The site on this target, a fatty acid-binding protein-like molecule from Comatulida, posed a problem of mixed chemistry. Nonpolar side chains on its helices and loops lay among amides and charges of both signs. A binder had to cover the former without leaving the latter stripped of water and unpaired.

The target sequence: MAKVNLSGRYVLDKSENFEAFLKALNVGIIHRKMAGKVTPTVEIEQNGDTIVIKTSTTLKNQHQKFKIGEEFMSNITWGERDSRVRAYWEGERLVISPVEDDEDLPTITREIIDGKLVLTQQIRNVVAKRYFVSC

The starting binder, a nanobody: DVQLVESGGGVVQPGGSLRLSCVASGYTFFIHVRGWYRQAPGKEREKVAHIYSNGDTYYADSAKGRFTISRDESKNTVYLQMNSLRPEDTAAYYCRAREIILGGDYWGQGTLVTVSS

Predicted starting complex, target first:
């Protein structure tokens, strides 16, 4: 049972510390600069415990579907390898984290703060935030 | 889109060497890691080695000390030098590239390596 509905269509407004997150993933400086200039559009469809996230850019589209509480193999957290992950609610935050205790596998969260969809990406002590506005 | 083409597979005796090549074409600008997976008959595909855009490398335990991954950026090519080959290295070897925009993967069609004993 979800305490918040993330459904909607959003476009990236700004990012904080995203290049540092990419550097922690061993991404070289040229690629970090290029990735930082991409502005994705995200569409979330939340139906009960089933969540579909569609991400669109001019270069590539992505479709992710999962159910709260179920484990699935995915690169959805951007780790160096596919990992078993689980999605769960932590208050009003949707958390997707690796099942394995591996510091090299990132965790992500999504939540609504002041009407914006805020994506937090974390690996070790590096935390990035990406702010999406409704469109 | 990105296309990956492997070459360099073949049949070798135990203890022999092979060098695999993977040439990438298309929108490779956002490829941040390239590497090799392999799949032996009846087994799941497993990781062998990766090289990241910052130059760092990773090797599976089965490859350490015997295999070396390298790249030639001017040719958009990644290599896997395989030395001291063993019968258990027999597999189809697949090139893989991951893009940084959405974290997606591209795969080649594979090249066969047979180490006959």
């Amino acid at each position: 049972m979800a305490k918040v509905n993330l459904s909607g269509r959003y476009v990236l407004d700004k990012s904080e510390n995203f290049e540092a997150f990419l550097k922690a993933l061993n991404v070289g400086i040229i690629h970090r600069k290029m990735a930082g200039k991409v502005t994705p559009t995200v569409e979330i469809e939340q139906n009960g415990d089933t969540i579909v996230i569609k991400t669109s850019t001019t270069l590539k589209n992505q479709h992710q579907k999962f159910k709260i509480g179920e484990e699935f193999m995915s690169n959805i957290t951007w780790g160096e390898r596919d990992s078993r992950v689980r999605a769960y609610w932590e208050g009003e935050r949707l958390v997707i984290s690796p099942v394995e205790d591996d510091e090299d596998l990132p965790t992500i969260t999504r939540e609504i703060i002041d009407g914006k969809l805020v994506l937090t990406q974390q690996i070790r002590n590096v935390v990035a935030k990406r702010y999406f506005v409704s469109c | 889109d990105v296309q990956l083409v492997e070459s360099g597979g073949g049949v070798v005796q135990p203890g022999g060497s092979l060098r695999l090549s993977c040439v990438a074409s298309g929108y490779t600008f956002f490829i941040h890691v390239r590497g090799w997976y392999r799949q032996a008959p009846g087994k799941e595909r497993e990781k062998v080695a990766h090289i990241y855009s910052n130059g760092d490398t990773y090797y599976a335990d089965s490859a350490k000390g015997r295999f070396t991954i390298s790249r030639d950026e001017s040719k958009n090519t990644v290599y896997l030098q395989m030395n001291s080959l063993r019968p258990e290295d027999t597999a189809a070897y697949y090139c893989r590239a991951r893009e940084i925009i959405l974290g997606g993967d591209y795969w080649g069609q594979g090249t066969l390596v047979t180490v006959s004993s």

Residues are numbered sequentially along each chain, not by an antibody scheme. All structures and binding effects here came from computation rather than measurement. Each trial altered the best design so far, called the template, and was compared with it.

## Trial 1: position 53

The binder was modified by S to D at position 53, and its predicted affinity fell sharply. In CDR2, S53 had hydrogen-bonded to the backbone of target G28 and rested against target H31. The variant could not be placed reliably on the target. Aspartate cannot donate a hydrogen bond as serine does and is costly to desolvate, either of which might explain the loss.

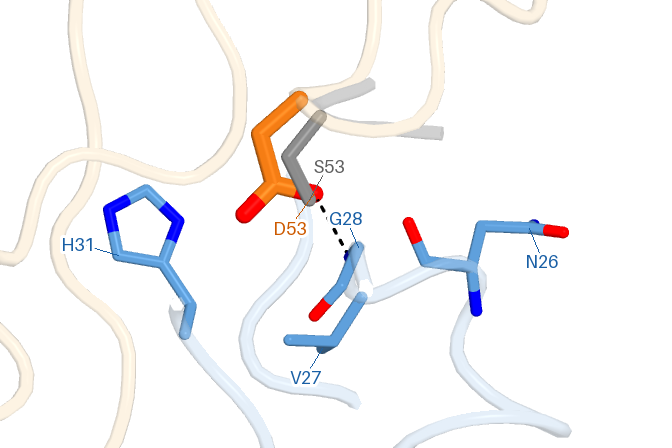
S to D at position 53 near target G28 and H31, with the old side chain gray, the new one orange and target residues blue. The close-ups each come from a single predicted structure, whose polar contacts are dashed; the description keeps to bonds found in a majority of the models.

## Trial 2: positions 32 and 54

Applied to the template, H to K at position 32 and N to V at position 54 strongly disfavored predicted binding. H32, in CDR1, had lain against target V27, while N54, in CDR2, had held target N26 through backbone and side-chain hydrogen bonds. No dependable complex emerged. Lysine brought charge toward a nonpolar partner and valine removed an amide, but their effects could not be separated.

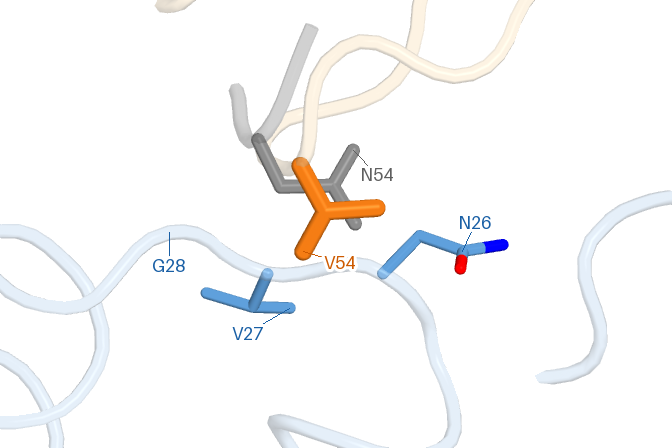
N to V at position 54, laid onto the earlier design's pose, with target N26, V27 and G28.

## Trial 3: positions 52, 98, 100 and 106

Together, Y to L at position 52, R to L at position 98, I to P at position 100 and Y to F at position 106 were likely a large setback. In CDR2, Y52 had contacted target N26 and E80. In CDR3, R98 had bonded to the target's G79 backbone and D82, I100 had occupied a nonpolar patch, and Y106 had grazed target K60. The variant's position was unresolved. Lost polar bonds or proline's constraint on the loop were plausible causes, though neither was isolated.

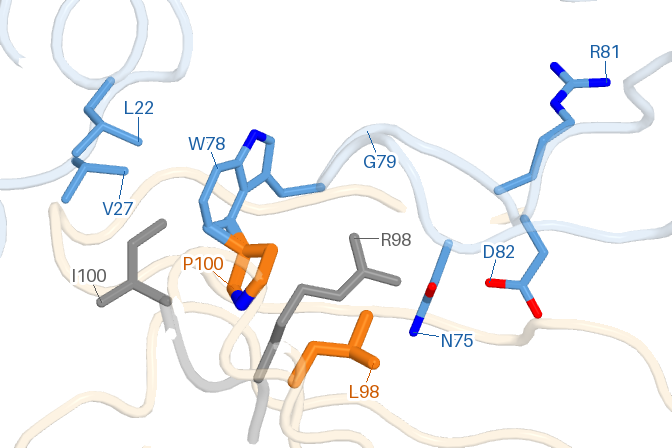
I to P at position 100 and R to L at position 98, with target L22, V27, W78, G79 and D82.

## Trial 4: position 106

With Y to F at position 106 alone, the modelled interaction kept about the strength of the template's. The ring, now without its hydroxyl, settled against target K60, and binder I101 gained contact with target A35. The hydroxyl therefore seemed dispensable, which pointed to the other substitutions for the loss in trial 3. The template retained Y106.

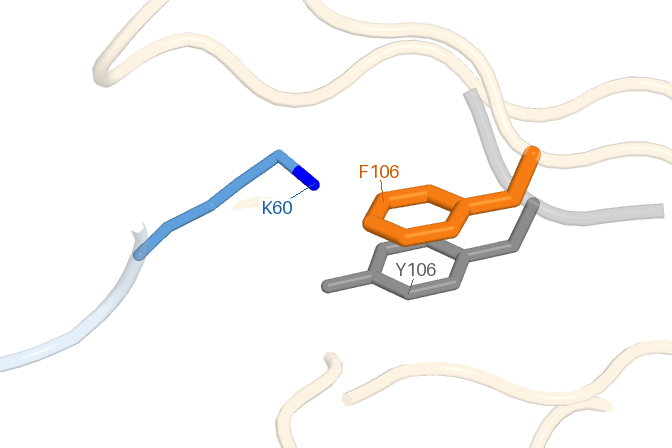
Y to F at position 106 beside target K60.

## Trial 5: position 30

When the binder was modified by F to N at position 30, its computed affinity dropped steeply. This CDR1 ring had covered target M34 and L59, and without it no trustworthy binding arrangement was found. A small amide probably could not replace that nonpolar contact, at least in this template.

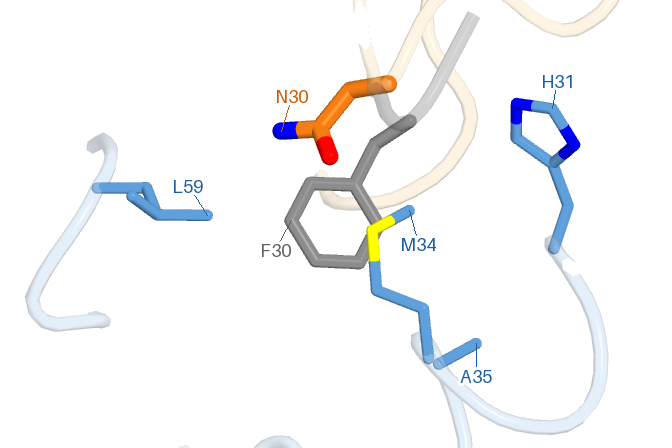
F to N at position 30 with target M34 and L59.

## Trial 6: position 100

Applied to the template, I to R at position 100 weighed heavily against predicted binding. I100 had nestled among target L22, V27, A35 and W78, whereas the arginine variant found no clear placement. The patch presumably offered neither room for so long a side chain nor a partner for its charge.

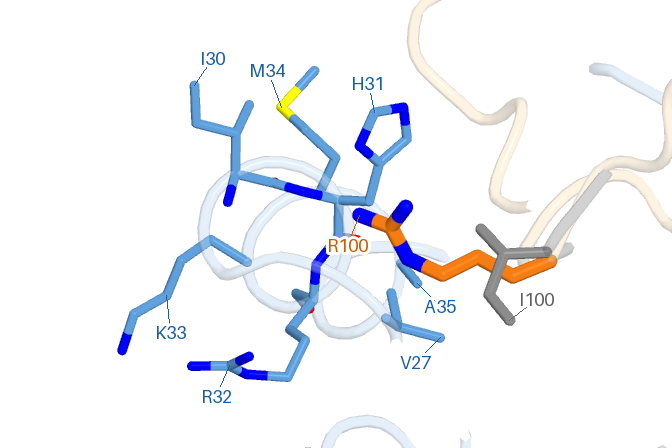
R in place of I at position 100, laid onto the earlier design's pose, with target V27, H31, M34 and A35.

## Trial 7: positions 30 and 100

The pairing of F to S at position 30 with I to V at position 100 was likely a setback. Both substitutions shrank side chains that had met nonpolar surface, the first at target M34 and L59, the second around target V27 and W78. The new contacts were too uncertain to describe. Reduced burial may have been responsible, with neither substitution individually implicated.

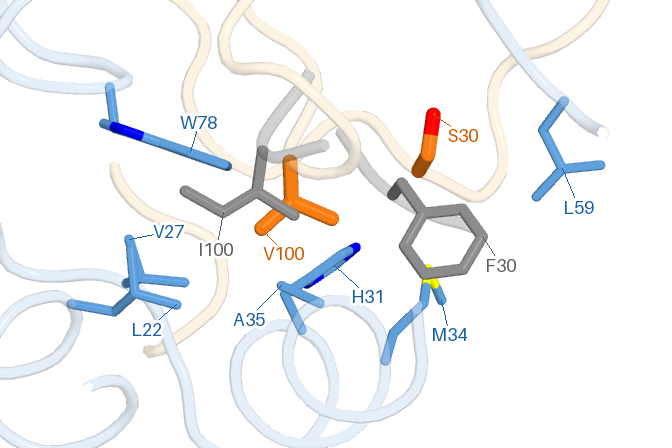
F to S at position 30 and I to V at position 100, with target V27, M34, L59 and W78.

## Trial 8: positions 29 and 30

With F to L at both positions 29 and 30, the modelled interaction gained strength over the template's. In CDR1, L29 preserved the backbone hydrogen bond to target H31 and the packing on target M34. L30 kept target L59 but left M34. Binder I100 lost touch with target L22 and A35, and binder I101 with target T57. Leucine may have fitted more easily while remaining nonpolar, but the thinner contacts did not explain the gain. This variant became the template.

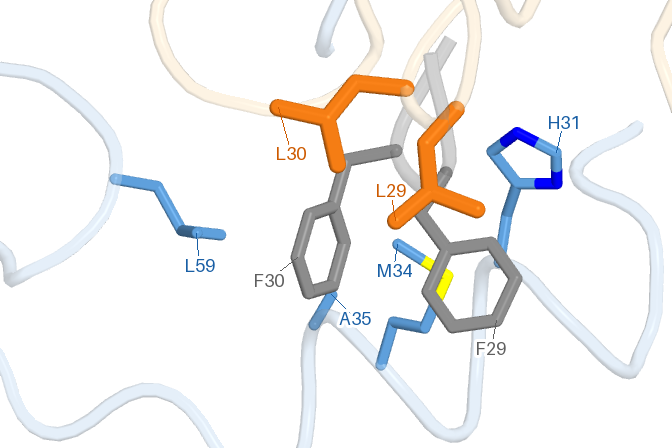
F to L at positions 29 and 30, with target H31, M34 and L59.

## Trial 9: position 32

The binder was next modified by H to Y at position 32, and its predicted affinity fell markedly. H32 had sat against target V27 and G79, and the tyrosine variant yielded no credible complex. The larger ring may have been crowded by its neighbors in this particular template.

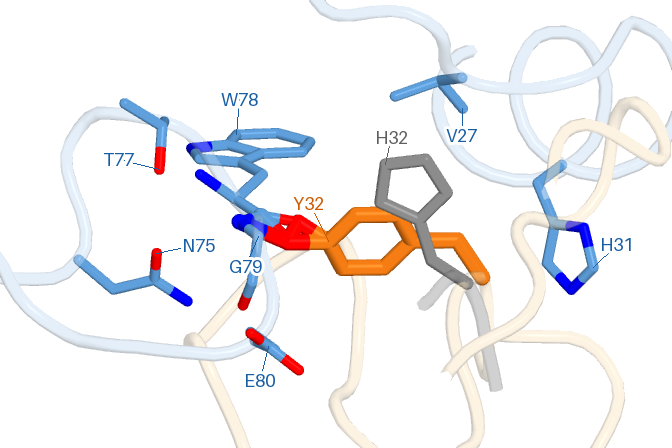
H to Y at position 32 with target V27, H31 and G79.

## Trial 10: position 53

Applied to the current template, S to D at position 53 strongly disfavored predicted binding. Serine had still been contacting the target's G28 backbone and H31, and aspartate again left the binder without a reliable placement. The repetition suggested a local intolerance of the carboxylate that the CDR1 leucines had not relieved.

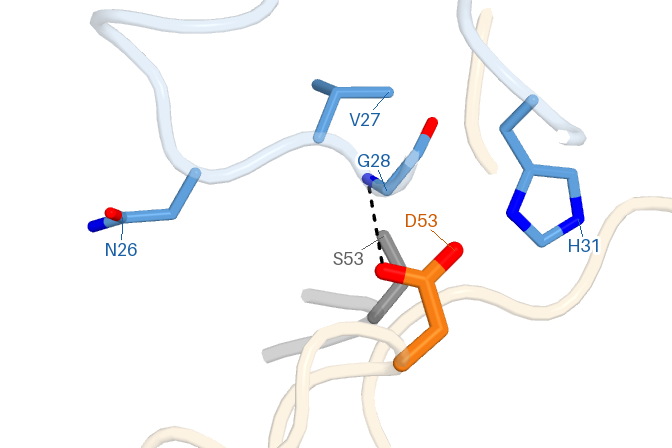
S to D at position 53 with target N26, V27, G28 and H31.

## Trial 11: position 58

Y to T at position 58 was likely an improvement. Neither residue at this CDR2 position touched the target consistently. Elsewhere, target E80 gained a hydrogen bond from binder Y52 and lost its salt bridge to framework K47 of the binder. Any benefit was apparently indirect, and this exchange did not clearly account for it. T58 was carried forward.

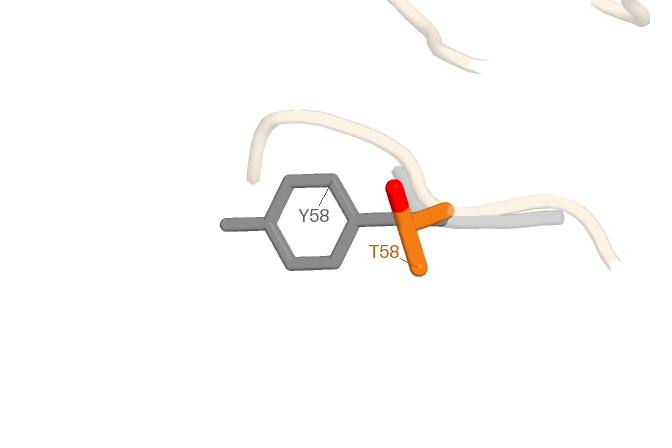
Y to T at position 58, with no target residue close enough to be drawn.

## Trial 12: positions 32, 58, 100 and 105

With H to Y at position 32, T to N at position 58, I to V at position 100 and D to S at position 105, the modelled interaction gained strength. Y32 lay against target H31 as well as V27, while V100 kept H31 but gave up target V27 and W78. N58 brushed target E80, and S105 in CDR3 brushed target N75 and D82, where neither predecessor had made steady contact.

The binder also gained salt bridges from D1 to target K60 and from K47 to target E80, and its H50 met E80. Its L30 released target M34, Y52 stopped packing on E80, and S53 lost the bond to target G28.

Given trial 9, the smaller valine may have made room for tyrosine. S105 also removed a charge that had lain near target D82 in the starting design. No single substitution could be credited, and all four entered the template.

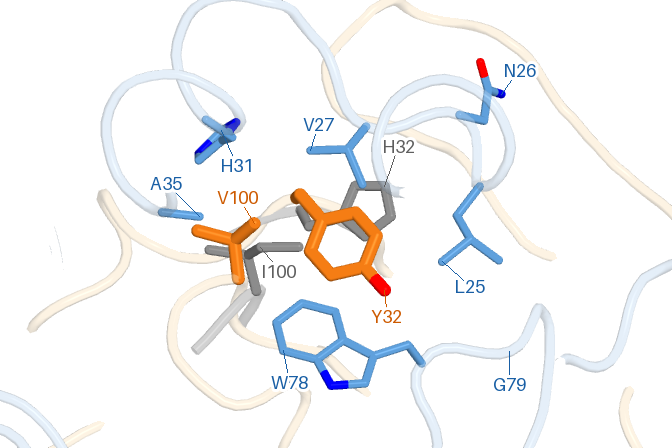
H to Y at position 32 and I to V at position 100, with target V27, H31 and W78.

## Trial 13: position 56

The binder was modified by D to N at position 56, and its computed affinity held steady. In CDR2, D56 had only skimmed target N26. The amide hydrogen-bonded to it, and binder S53 gained a bond to target H31. Such bonds may merely have replaced bonds to water. The template kept D56.

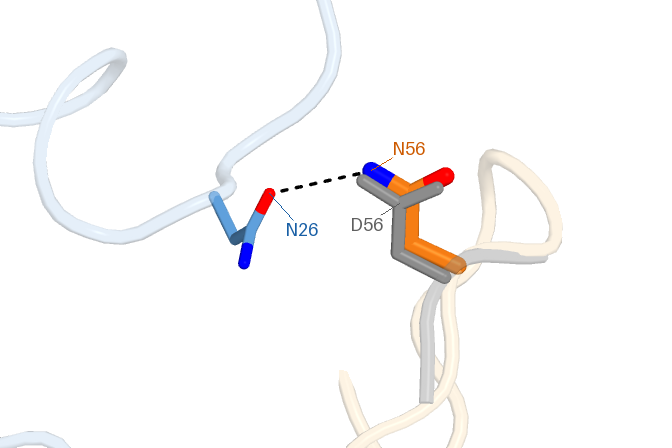
D to N at position 56 beside target N26.

## Trial 14: position 104

Applied to the template, G to N at position 104 favored predicted binding. This CDR3 glycine had scarcely reached target Q62 and N75. Asparagine hydrogen-bonded to the target's N61 backbone and to Q62, against which it also packed. Binder V100 regained target V27, although binder Y52 and R98 lost their links to target E80 and D82, respectively. An amide, both donor and acceptor, plausibly suited this polar strand well enough to outweigh those losses. N104 was adopted.

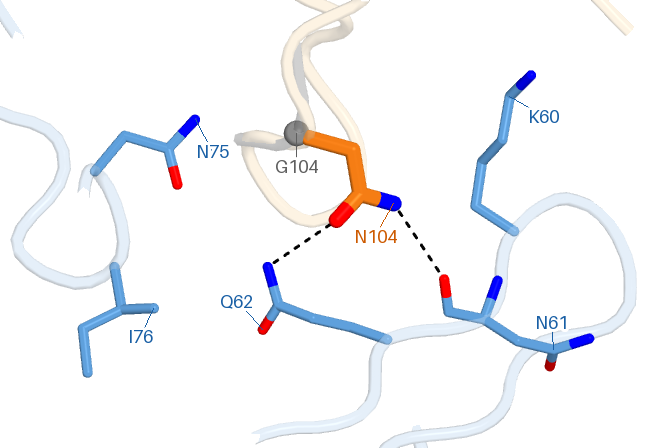
G to N at position 104 with target N61, Q62 and N75.

## Trial 15: position 30

L to D at position 30 was likely a wash. Packing on target L59 and K60 gave way to a salt bridge with K60, which lost its bridge to binder D1. Binder L29 released target M34, and binder I101 shifted from target L59 to M34. The lysine seemed simply to have changed partners. Its charge may explain why aspartate was tolerated where neutral asparagine had not been, although the templates differed too. L30 stayed.

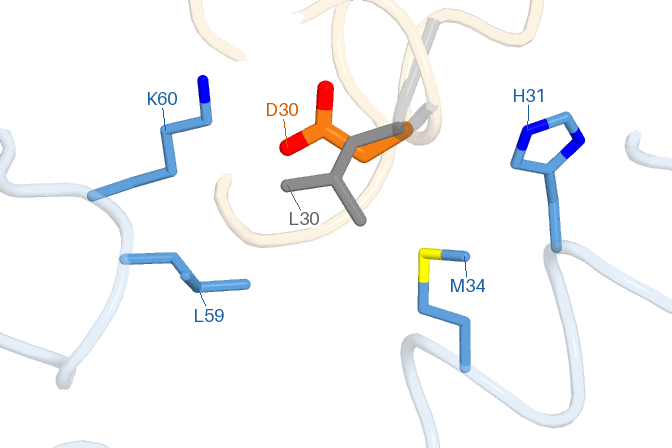
L to D at position 30 with target M34, L59 and K60.

## Trial 16: position 102

With L to F at position 102, the modelled interaction lost strength against the template's. In CDR3, L102 had lain across target T55, T57, K60, N61 and Q62, with a backbone hydrogen bond to Q62. Phenylalanine lost that bond and the T57 contact. Binder N104 traded its bond to the target's N61 backbone for one to N75, while binder R98 and E44 lost bonds to target N75 and R84, respectively. The bulkier ring probably displaced the loop from the strand.

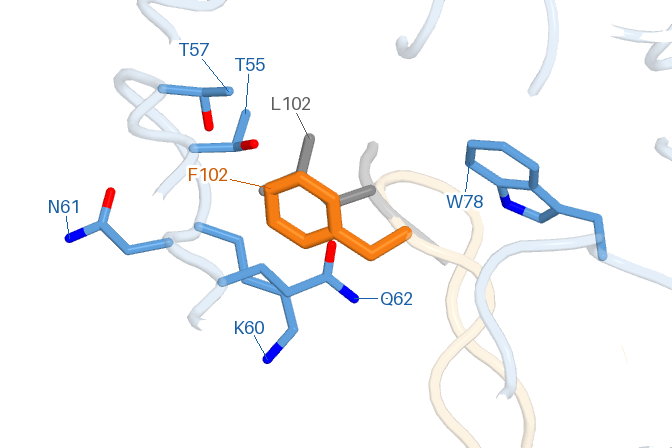
L to F at position 102 with target T55, T57, K60, N61 and Q62.

## Trial 17: positions 32 and 102

The binder was modified by Y to I at position 32 and L to Y at position 102, and its predicted affinity fell sharply. I32 kept target V27 and H31 and added W78. Y102 formed hydrogen bonds to the target's T55 and K60 backbone and to W78, but, like phenylalanine, lost T57 and the bond to Q62. Binder Y52 regained target E80, while binder K47, R98 and V100 lost interactions with target E80, N75 and V27, respectively. A ring at 102 was again suspect, though I32 may have contributed. The template was unchanged.

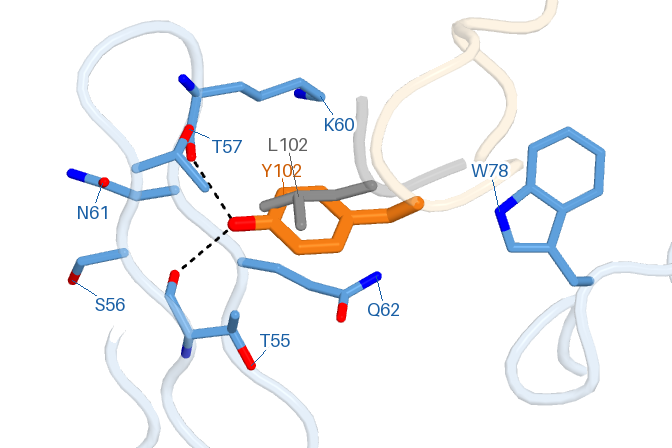
L to Y at position 102 with target T55, K60, Q62 and W78.

## What the target wanted

The best design came from trial 14. It carried L29, L30, Y32, N58, V100, N104 and S105, had a confidently modelled interface, and was predicted to bind far better than the starting nanobody.

Its sequence: DVQLVESGGGVVQPGGSLRLSCVASGYTLLIYVRGWYRQAPGKEREKVAHIYSNGDTNYADSAKGRFTISRDESKNTVYLQMNSLRPEDTAAYYCRAREVILGNSYWGQGTLVTVSS

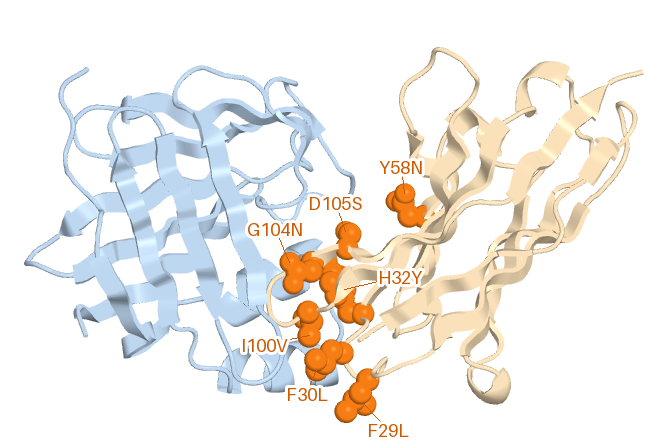
The final complex, with the target pale blue, the binder pale orange and side chains that differ from the start as orange spheres.

The predictions favored moderate aliphatic side chains at the binder's nonpolar contacts: L29 on target M34, L30 on L59, V100 among V27, H31 and A35, I101 on V38 and L59, and L102 across the strands. Position 30 also accepted aspartate paired with target K60. Y32, against target V27 and H31, was favored only in the combination that included V100.

Around these contacts, the predictions favored polar partners, most clearly N104 for target N61 and Q62. In the final model, binder R98 bonded to the target's backbone at N75, W78 and G79, while binder D1, E44, K47 and R96 paired with target K60, R84, E80 and D82, respectively, though none was tested alone.

The predictions argued against aspartate at 53, arginine at 100, aromatic rings at 102 and, in the starting template, asparagine at 30. Added hydrogen bonds were favored only in some settings, and appeared unable to make up for loosening CDR3's hold on the target's Q62 strand.